# Side chains at the interface of a minibinder and an mRNA interferase

## The starting design

The starting design is an 88-residue minibinder modelled against a bacterial mRNA interferase.

Target sequence: MERGDIFLVSLNPTSGHEQQGTRPVLIVSPGAFNRLTKTSIVLPITSGSNFARTAGFTVSLMRAGTQTTGVVRCDQPRALDIGSRRGRKLESVPAAVIDEVMAKLATILE

Starting binder sequence: SEEKGKKLMLKALKKLFRYKRPKKSKKAKILKMKQSGKFEKDGDFLDILSFSLSIEYIDFDGEERTFNLVQEDPIFFNLPELIKFVNN

Structure prediction before any mutation:
């Protein structure tokens, strides 16, 4: 599990109405952290139809050349154990995608 | 002790999101930060049973937005190794 990997994993339901169940996530924590803690910091990838949400901290995969489509939600990180959730690796994103995602995260936390 | 755990976890998160040489670019204006967490220490081990971080900020378009990090699974640290990670 390395930074830039996309895994298909089951997520806990949020309180309220948002989607639950299996969805793709993007790993943003470095592999050394993931191995040390057996957990990863991930960003959910959702079908982006809410225009106000897509104007915020999101990165579109539409032209990324990936098989996975959707929008990376940089404002909703999750800390989870992908292994215990039987997560399956789908692919890794191009460097340009992970660079943009990390740049957005840095504007809030560094 | 809970306060020390929160500080350490926030430092770790900031370290995790540091990536390559950072752009010398804009930072979001932080309005409010809230943390909650439940921690257990046993010798050299720190168990993070729950943790959340909520940040209210103004984005570059002037809109008020919220960043929410939520822990879905427990995190187990060797505490000396976590301190090394944070300090490197």
């Amino acid at each position: 599990m390395e930074r830039g990997d996309i895994f298909l994993v089951s997520l806990n339901p949020t309180s309220g109405h948002e989607q639950q169940g299996t969805r793709p996530v993007l790993i943003v924590s470095p592999g050394a952290f993931n191995r040390l803690t057996k957990t990863s910091i991930v960003l959910p990838i959702t079908s982006g139809s809410n225009f106000a949400r897509t104007a915020g901290f999101t990165v579109s995969l539409m032209r990324a050349g990936t098989q996975t489509t959707g929008v990376v939600r940089c404002d909703q990180p999750r800390a989870l154990d992908i292994g215990s959730r039987r997560g399956r690796k789908l692919e890794s994103v191009p460097a340009a995608v992970i660079d943009e995602v990390m740049a957005k995260l840095a504007t809030i936390l560094e | 002790s809970e306060e020390k755990g929160k500080k350490l976890m926030l430092k770790a998160l900031k370290k995790l999101f540091r990536y390559k040489r950072p752009k010398k670019s804009k930072k979001a204006k932080i309005l409010k930060m809230k943390q909650s967490g439940k921690f257990e220490k046993d010798g050299d081990f720190l168990d993070i049973l729950s943790f959340s971080l909520s940040i209210e900020y103004i984005d570059f378009d002037g809109e008020e937005r919220t960043f929410n990090l939520v822990q879905e699974d427990p995190i187990f640290f060797n505490l000396p190794e976590l301190i090394k990670f944070v300090n490197n």

All structures and outcomes here are computed, and no affinity has been measured.

The binder's third strand pairs with the target backbone, with binder N68, V70, E72 and D73 hydrogen bonding along target D75, P77 and A79. Binder E72 and D73 also form salt bridges with target R78 and R85, respectively.

Binder F17, I55, Y57 and F67 gather around the target's hydrophobic C-terminal residues L105, I108 and L109. The loop after the binder's first helix runs beside the target's last helix, from D99 onward. Elsewhere, binder I75, F77, E81 and F85 cover a patch around target F33, L36 and T37.

Each design below is made from the current lead, the best design so far, and compared with it.

## K to R at position 14

Note on K to R at position 14: predicted binding stays put. In the binder's first helix, lysine only grazes target L109. Arginine hydrogen bonds to that residue's backbone and also rests against target E110. The added contacts bring no clear advantage, so K14 stays.

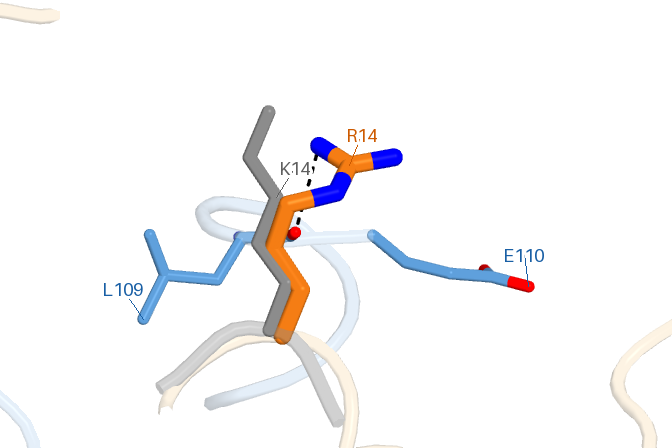
K to R at position 14, with the old side chain gray, the new one orange, and target L109 and E110 blue. Each close-up shows one of several predicted models, with close polar atoms joined by dashes; the text goes by what most predictions agree on, which may be fewer bonds.

## K to I at position 26 and F to Y at position 85

In terms of predicted binding, K to I at position 26 with F to Y at position 85 leaves the binder on par with the current lead. Loop position 26 just brushes target T107 with either side chain. In the second helix, tyrosine keeps the aromatic contact with target F33 and extends to L36, while binder F60 loses target T107. Neither mutation is kept.

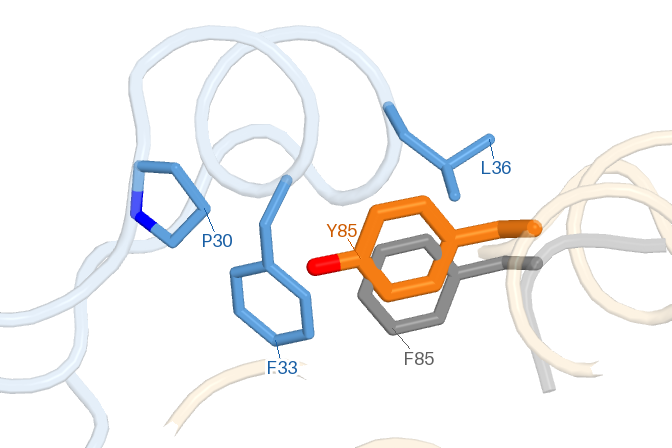
F to Y at position 85, beside target P30, F33 and L36.

## K to Q at position 27 and Y to L at position 57

What K to Q at position 27 and Y to L at position 57 do together is leave predicted binding as it was. In the loop, glutamine gives up lysine's hydrogen bond to the backbone of target A106 and its contact with T107. On the second strand, leucine meets target F57 and I108, as tyrosine does. Preserving that hydrophobic contact may explain the tolerance. The lead is unchanged.

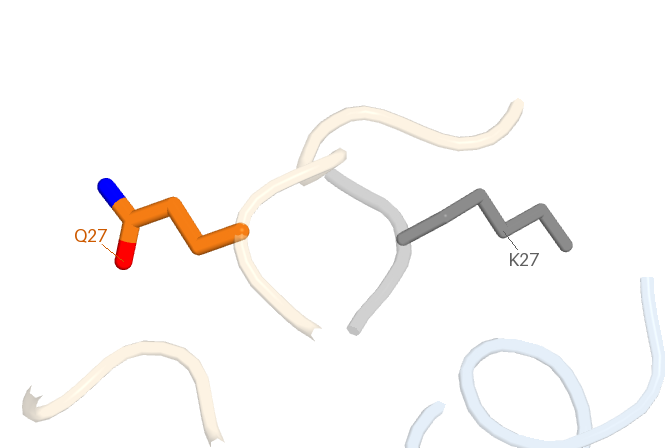
K to Q at position 27, with the old binder laid onto the new pose and no target residue near enough to draw.

## Y to L at position 57

As far as modelled binding goes, Y to L at position 57 alone is neutral. Leucine again takes over the contacts with target F57 and I108. Around it, binder L53 reaches target L109 and binder D59 and R65 reach target F57, while binder I55 loses target I108 and binder K27 lets go of target A106 and T107. These shifts may cancel out, and Y57 stays.

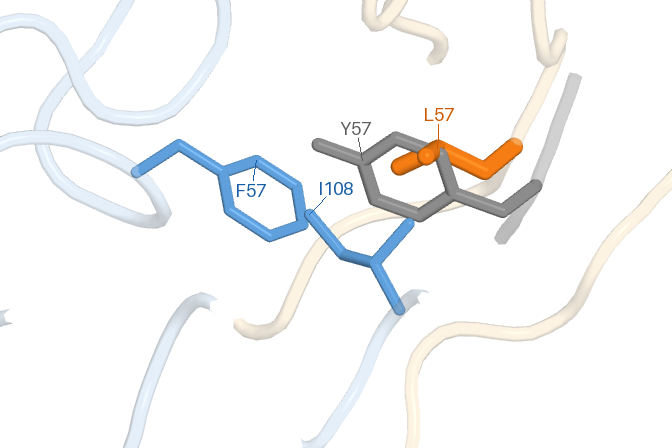
Y to L at position 57, beside target F57 and I108.

## R to K at position 18

Note on R to K at position 18: computed binding holds steady. This loop arginine forms a salt bridge with target E110, which the shorter lysine hardly reaches. The bridge from binder K20 to target D99 also disappears, suggesting that neither charge pair contributes much. The lead keeps R18.

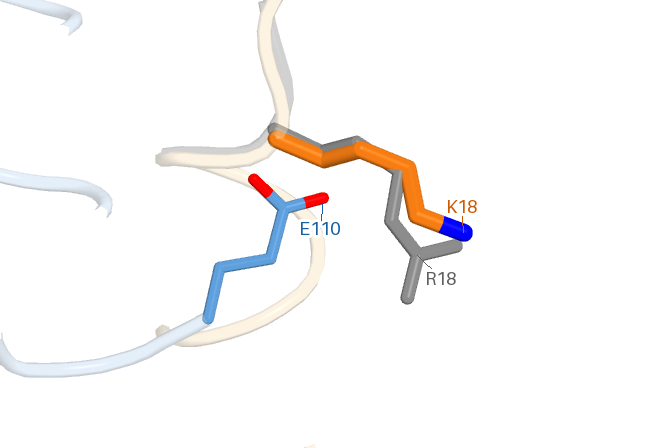
R to K at position 18, beside target E110.

## K to D at position 20

In terms of binding the target, K to D at position 20 is predicted to match the current lead. Reversing this loop charge removes the salt bridge to target D99, and aspartate finds no lasting partner. Salt bridges near solvent often earn little because water competes for both charges, which may be the case here. The mutation is set aside.

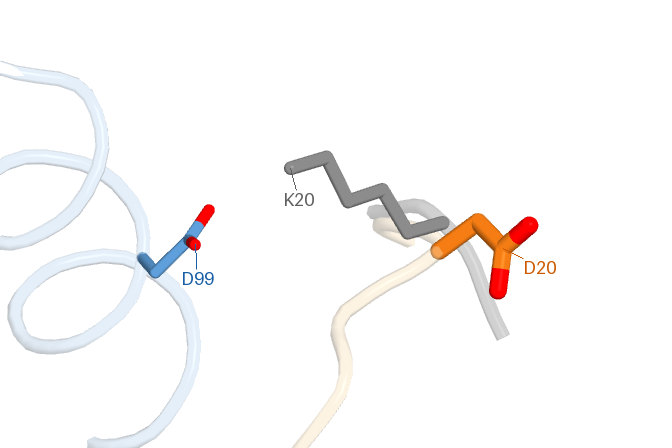
K to D at position 20, shown with target D99.

## Y to E at position 19 and N to D at position 68

What Y to E at position 19 and N to D at position 68 do, basically, is leave expected binding unchanged. The loop tyrosine hydrogen bonds to target D99 and lies against R3 and M102, whereas glutamate makes a salt bridge with target R3. Strand position 68 keeps its bond to target D75, which runs between backbones and needs no particular side chain. Neither mutation carries forward.

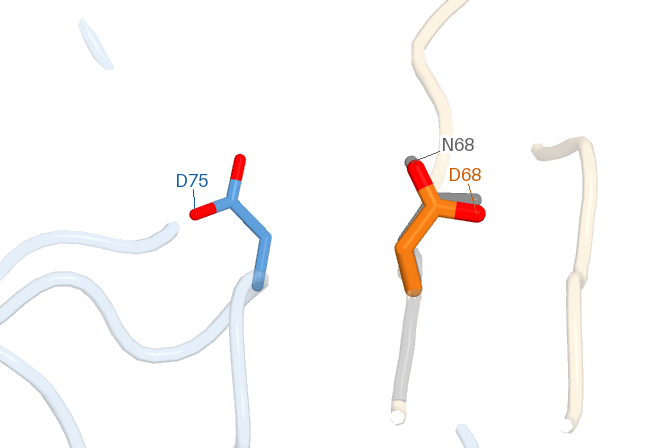
N to D at position 68, beside target D75.

## Y to F at position 57

As far as binding the target goes, Y to F at position 57 is predicted to be beneficial. The ring still sits against target F57 and I108. Binder I30 now joins it at target I108, while binder K27 eases away from target T107.

Removing the hydroxyl plausibly suits this nonpolar patch. Leucine also lacks a hydroxyl yet gives no gain, so the ring's shape may matter too. This design becomes the current lead.

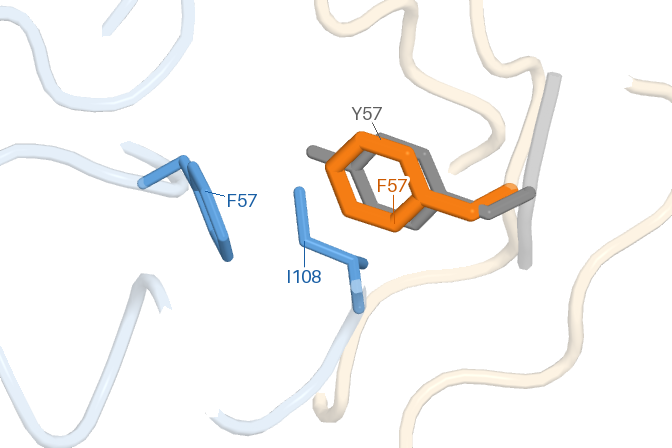
Y to F at binder position 57, beside target F57 and I108.

## I to L at position 30

Note on I to L at position 30: predicted binding does not move. Both isomers touch target I108 from the binder's first strand, and binder K27 regains its contact with target T107. The site seems indifferent to where the side chain branches, and I30 stays.

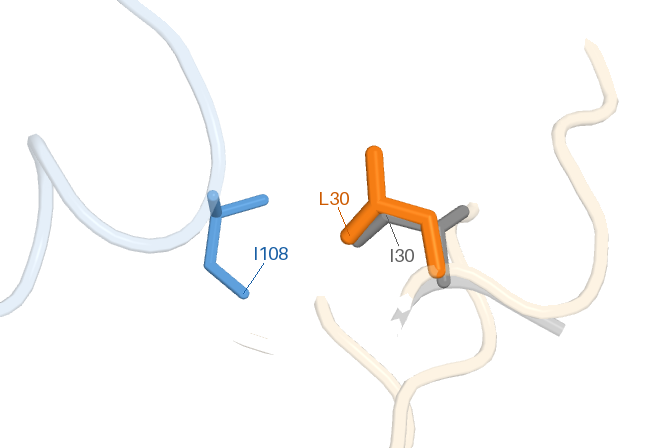
I to L at position 30, beside target I108.

## K to Q at position 27

In terms of modelled binding, K to Q at position 27 puts the binder level with the current lead. Here lysine only skims target A106, T107 and E110. Glutamine settles against T107 and hydrogen bonds to E110, but the closer fit brings no evident benefit and is not adopted.

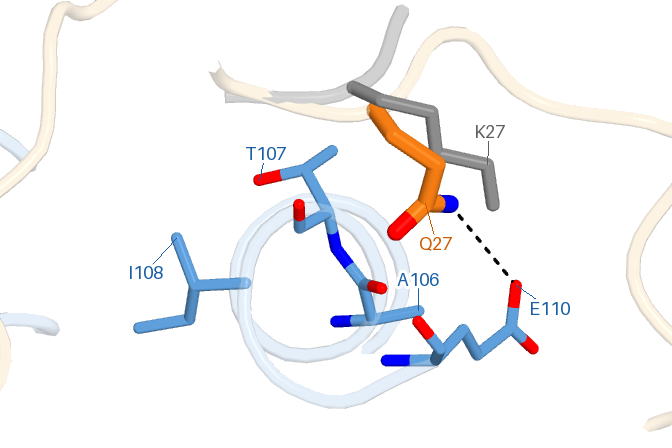
K to Q at position 27, among target A106, T107, I108 and E110.

## S to Y at position 25

What S to Y at position 25 does is boost predicted binding. The small loop serine has no persistent contact with the target. Tyrosine reaches the target's last helix, lying along E100, A103 and K104 and hydrogen bonding to E100. Binder R21 also settles onto target A103, A106 and T107.

Tyrosine offers a broad ring and a polar tip, a likely match for a surface mixing alanine with charged residues. That appears to outweigh the lost contacts of binder Y19, K20 and I30 with target R3, D99 and I108, respectively. The current lead now carries Y25 and F57.

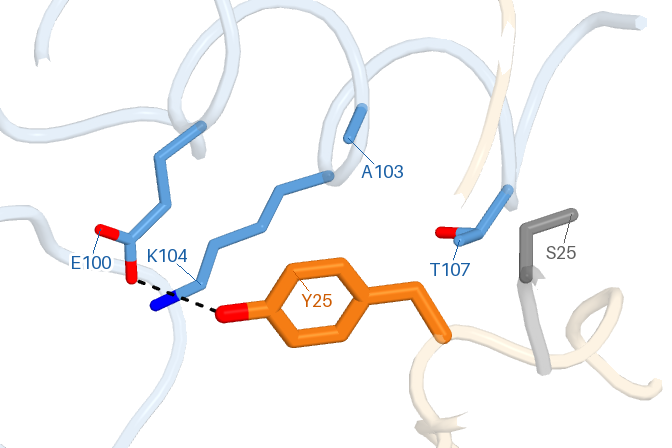
S to Y at position 25, beside target E100, A103, K104 and T107.

## F to Y at position 57

As far as computed binding goes, F to Y at position 57 is neutral. Either ring contacts target F57 and I108. Phenylalanine's earlier advantage is not apparent with binder Y25 present, and the contacts do not explain why. A preference seen in one background need not hold in another. The lead keeps phenylalanine.

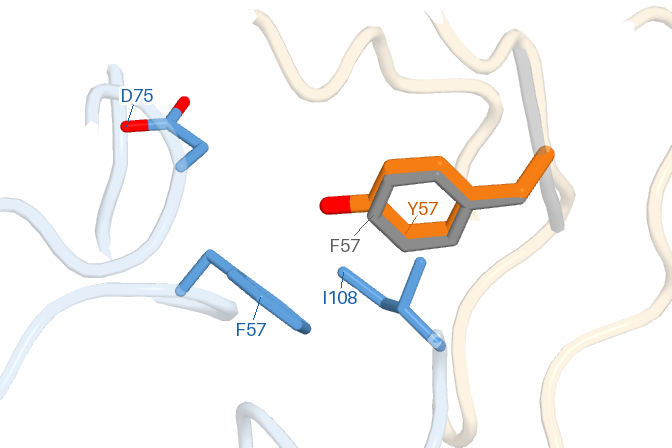
F to Y at binder position 57, beside target F57, D75 and I108.

## K to Q at position 27, with Y25 present

Note on K to Q at position 27 in this background: expected binding stays put. Both residues hydrogen bond to the backbone of target E110, so the positive charge appears dispensable. Binder Y25 and I55 lose some contact with target E100 and L109, respectively, at no clear cost. K27 remains.

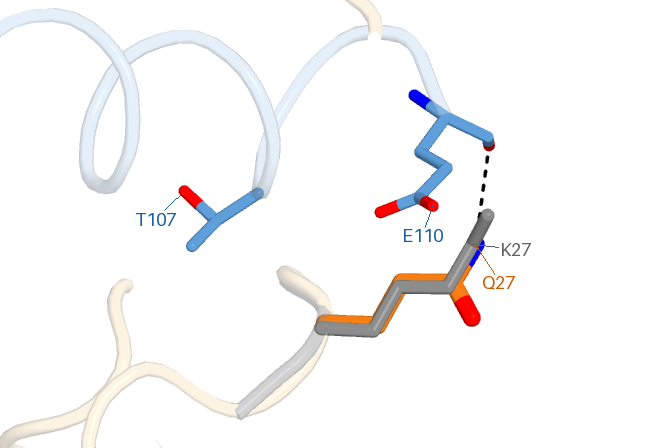
K to Q at position 27, beside target T107 and E110.

## Y to L at position 19

In terms of predicted binding, Y to L at position 19 makes the binder inferior to the current lead. Leucine keeps tyrosine's contact with target M102 but loses target D99, hydrogen bond included. Binder R21 also loses target A103, and gains elsewhere, such as a salt bridge from binder K24 to target E100, do not compensate. A purely nonpolar side chain may be a poor fit beside the target's charged R3 and D99. Y19 stays.

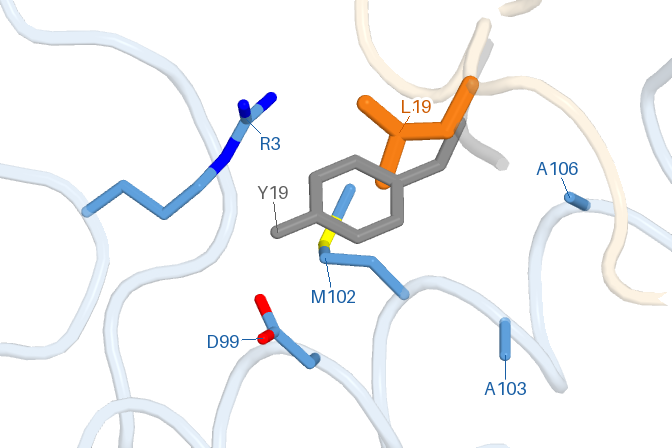
Y to L at position 19, among target R3, D99, M102, A103 and A106.

## Y to D at position 19

What Y to D at position 19 does, basically, is leave modelled binding where it was. Aspartate also loses the hydrogen bond to target D99 and makes only glancing contacts. However, binder R21 moves from target A103, A106 and T107 to form a salt bridge and a hydrogen bond with D99, which may compensate.

Both acidic replacements are tolerated, glutamate as part of a pair in an earlier background, so tyrosine's hydrogen bond seems replaceable when another polar interaction forms at this site. The lead still keeps Y19.

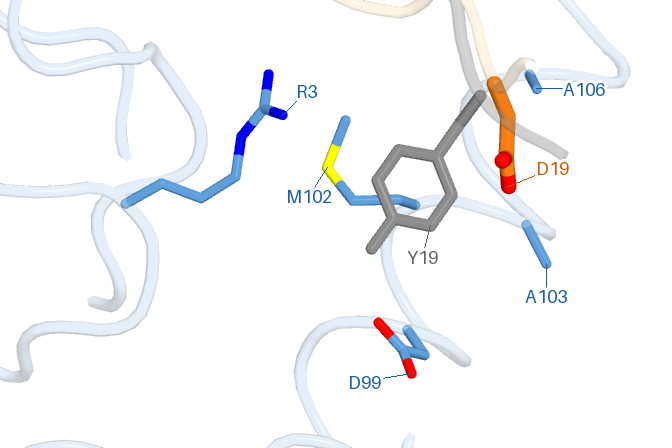
Y to D at position 19, among target R3, D99, M102, A103 and A106.

## Q to E at position 35

As far as predicted binding goes, Q to E at position 35 is neutral. This position on the first strand makes no sustained contact with the target before or after, which probably explains why the added charge matters little. The lead is unchanged.

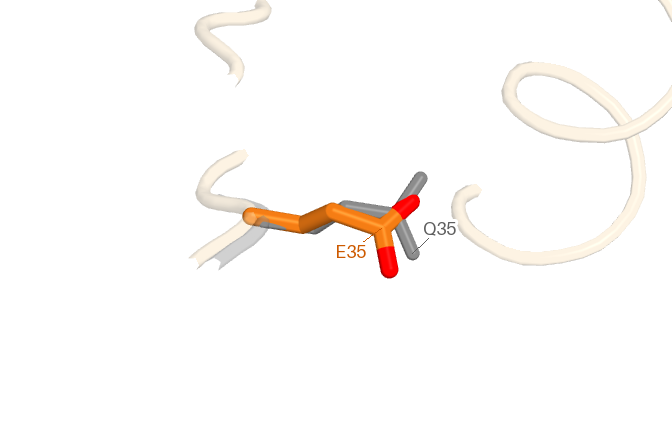
Q to E at position 35, with no target residue close enough to show.

## L to T at position 13 and R to D at position 21

Note on L to T at position 13 with R to D at position 21: predicted binding goes down. In the first helix, leucine lightly touches target I41 and L109, and threonine only L109. In the loop, arginine lies along target A103, A106 and T107 and pairs with E110. Aspartate gives up these contacts and puts a negative charge near target D99.

Repulsion and lost contact at position 21 are plausible causes, but threonine could also unsettle its helix, and neither mutation is tested alone. Both are dropped.

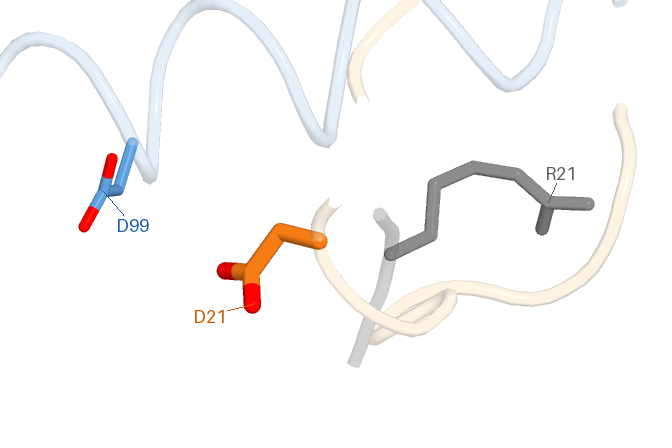
R to D at position 21 near target D99, with the old binder laid onto the new pose.

## F to R at position 76 and F to V at position 77

In terms of binding the target, F to R at position 76 with F to V at position 77 is predicted to make the binder superior to the current lead. Both sit on the fourth strand. Position 76 stays peripheral, with phenylalanine grazing target L36 and T37 and arginine only T37. At position 77, valine keeps target T37 and trades F33 for L36.

Binder L82 replaces E81 against target L36, while binder D73 loses its backbone bond to target A79. The smaller valine may allow a better hydrophobic fit, or arginine may suit the interface edge, but their effects cannot be separated. Both mutations carry forward.

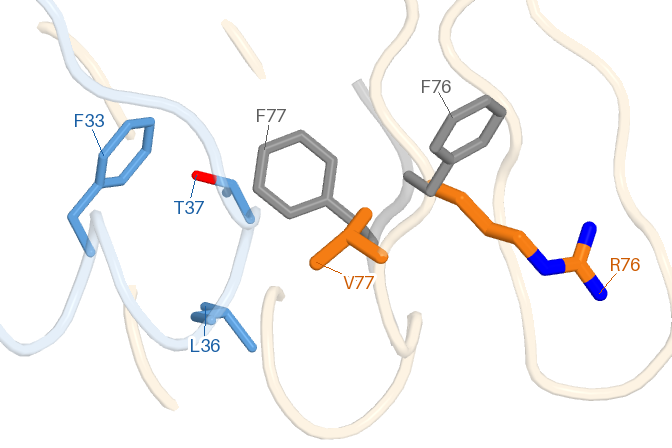
F to R at position 76 and F to V at position 77, beside target F33, L36 and T37.

## The final design

The best design overall combines S to Y at position 25, Y to F at position 57, F to R at position 76 and F to V at position 77. Its predicted binding is far better than that of the starting design, and its interface is modelled with confidence.

Final binder sequence: SEEKGKKLMLKALKKLFRYKRPKKYKKAKILKMKQSGKFEKDGDFLDILSFSLSIEFIDFDGEERTFNLVQEDPIRVNLPELIKFVNN

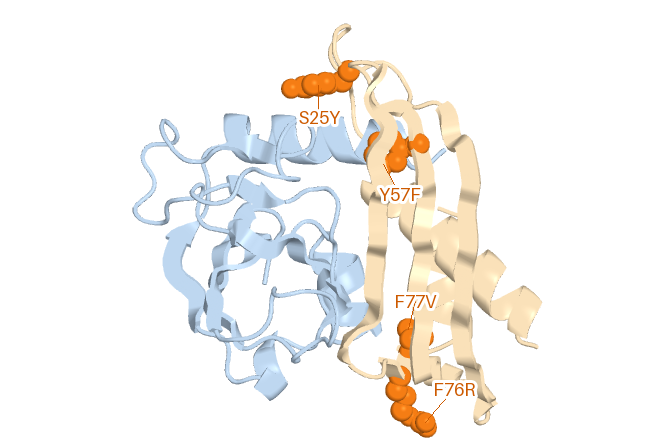
The whole final complex, with the target pale blue, the binder pale orange and the side chains that differ from the start as orange spheres.

## What this target wants from a binder

The predictions favor a binder that pairs a strand with target D75 to A79, through binder N68, V70 and E72, and presents acidic side chains at positions 72 and 73 to target R78 and R85. Hydrophobic binder residues F17, L53, I55, F57 and F67 cover the region around target L105, I108 and L109. Most of these positions are never varied, so their roles are inferred from the models. At position 57, phenylalanine is favored over tyrosine in one background and level with it in another.

Along the target's last helix, the predictions favor side chains that combine reach with a polar end, namely binder Y25, supported by Y19 and R21. Around target F33, L36 and T37, they favor binder R76 and V77 as a pair, with nonpolar L16, I75, L82 and F85 completing the contact.

The changes to avoid are leucine at binder position 19 and the combination of threonine at 13 with aspartate at 21, which brings like charges together near target D99. The substitutions tried at binder positions 14, 18, 20 and 27 make or break polar contacts with little predicted effect, so an extra hydrogen bond or salt bridge there is not enough reason to prefer a design.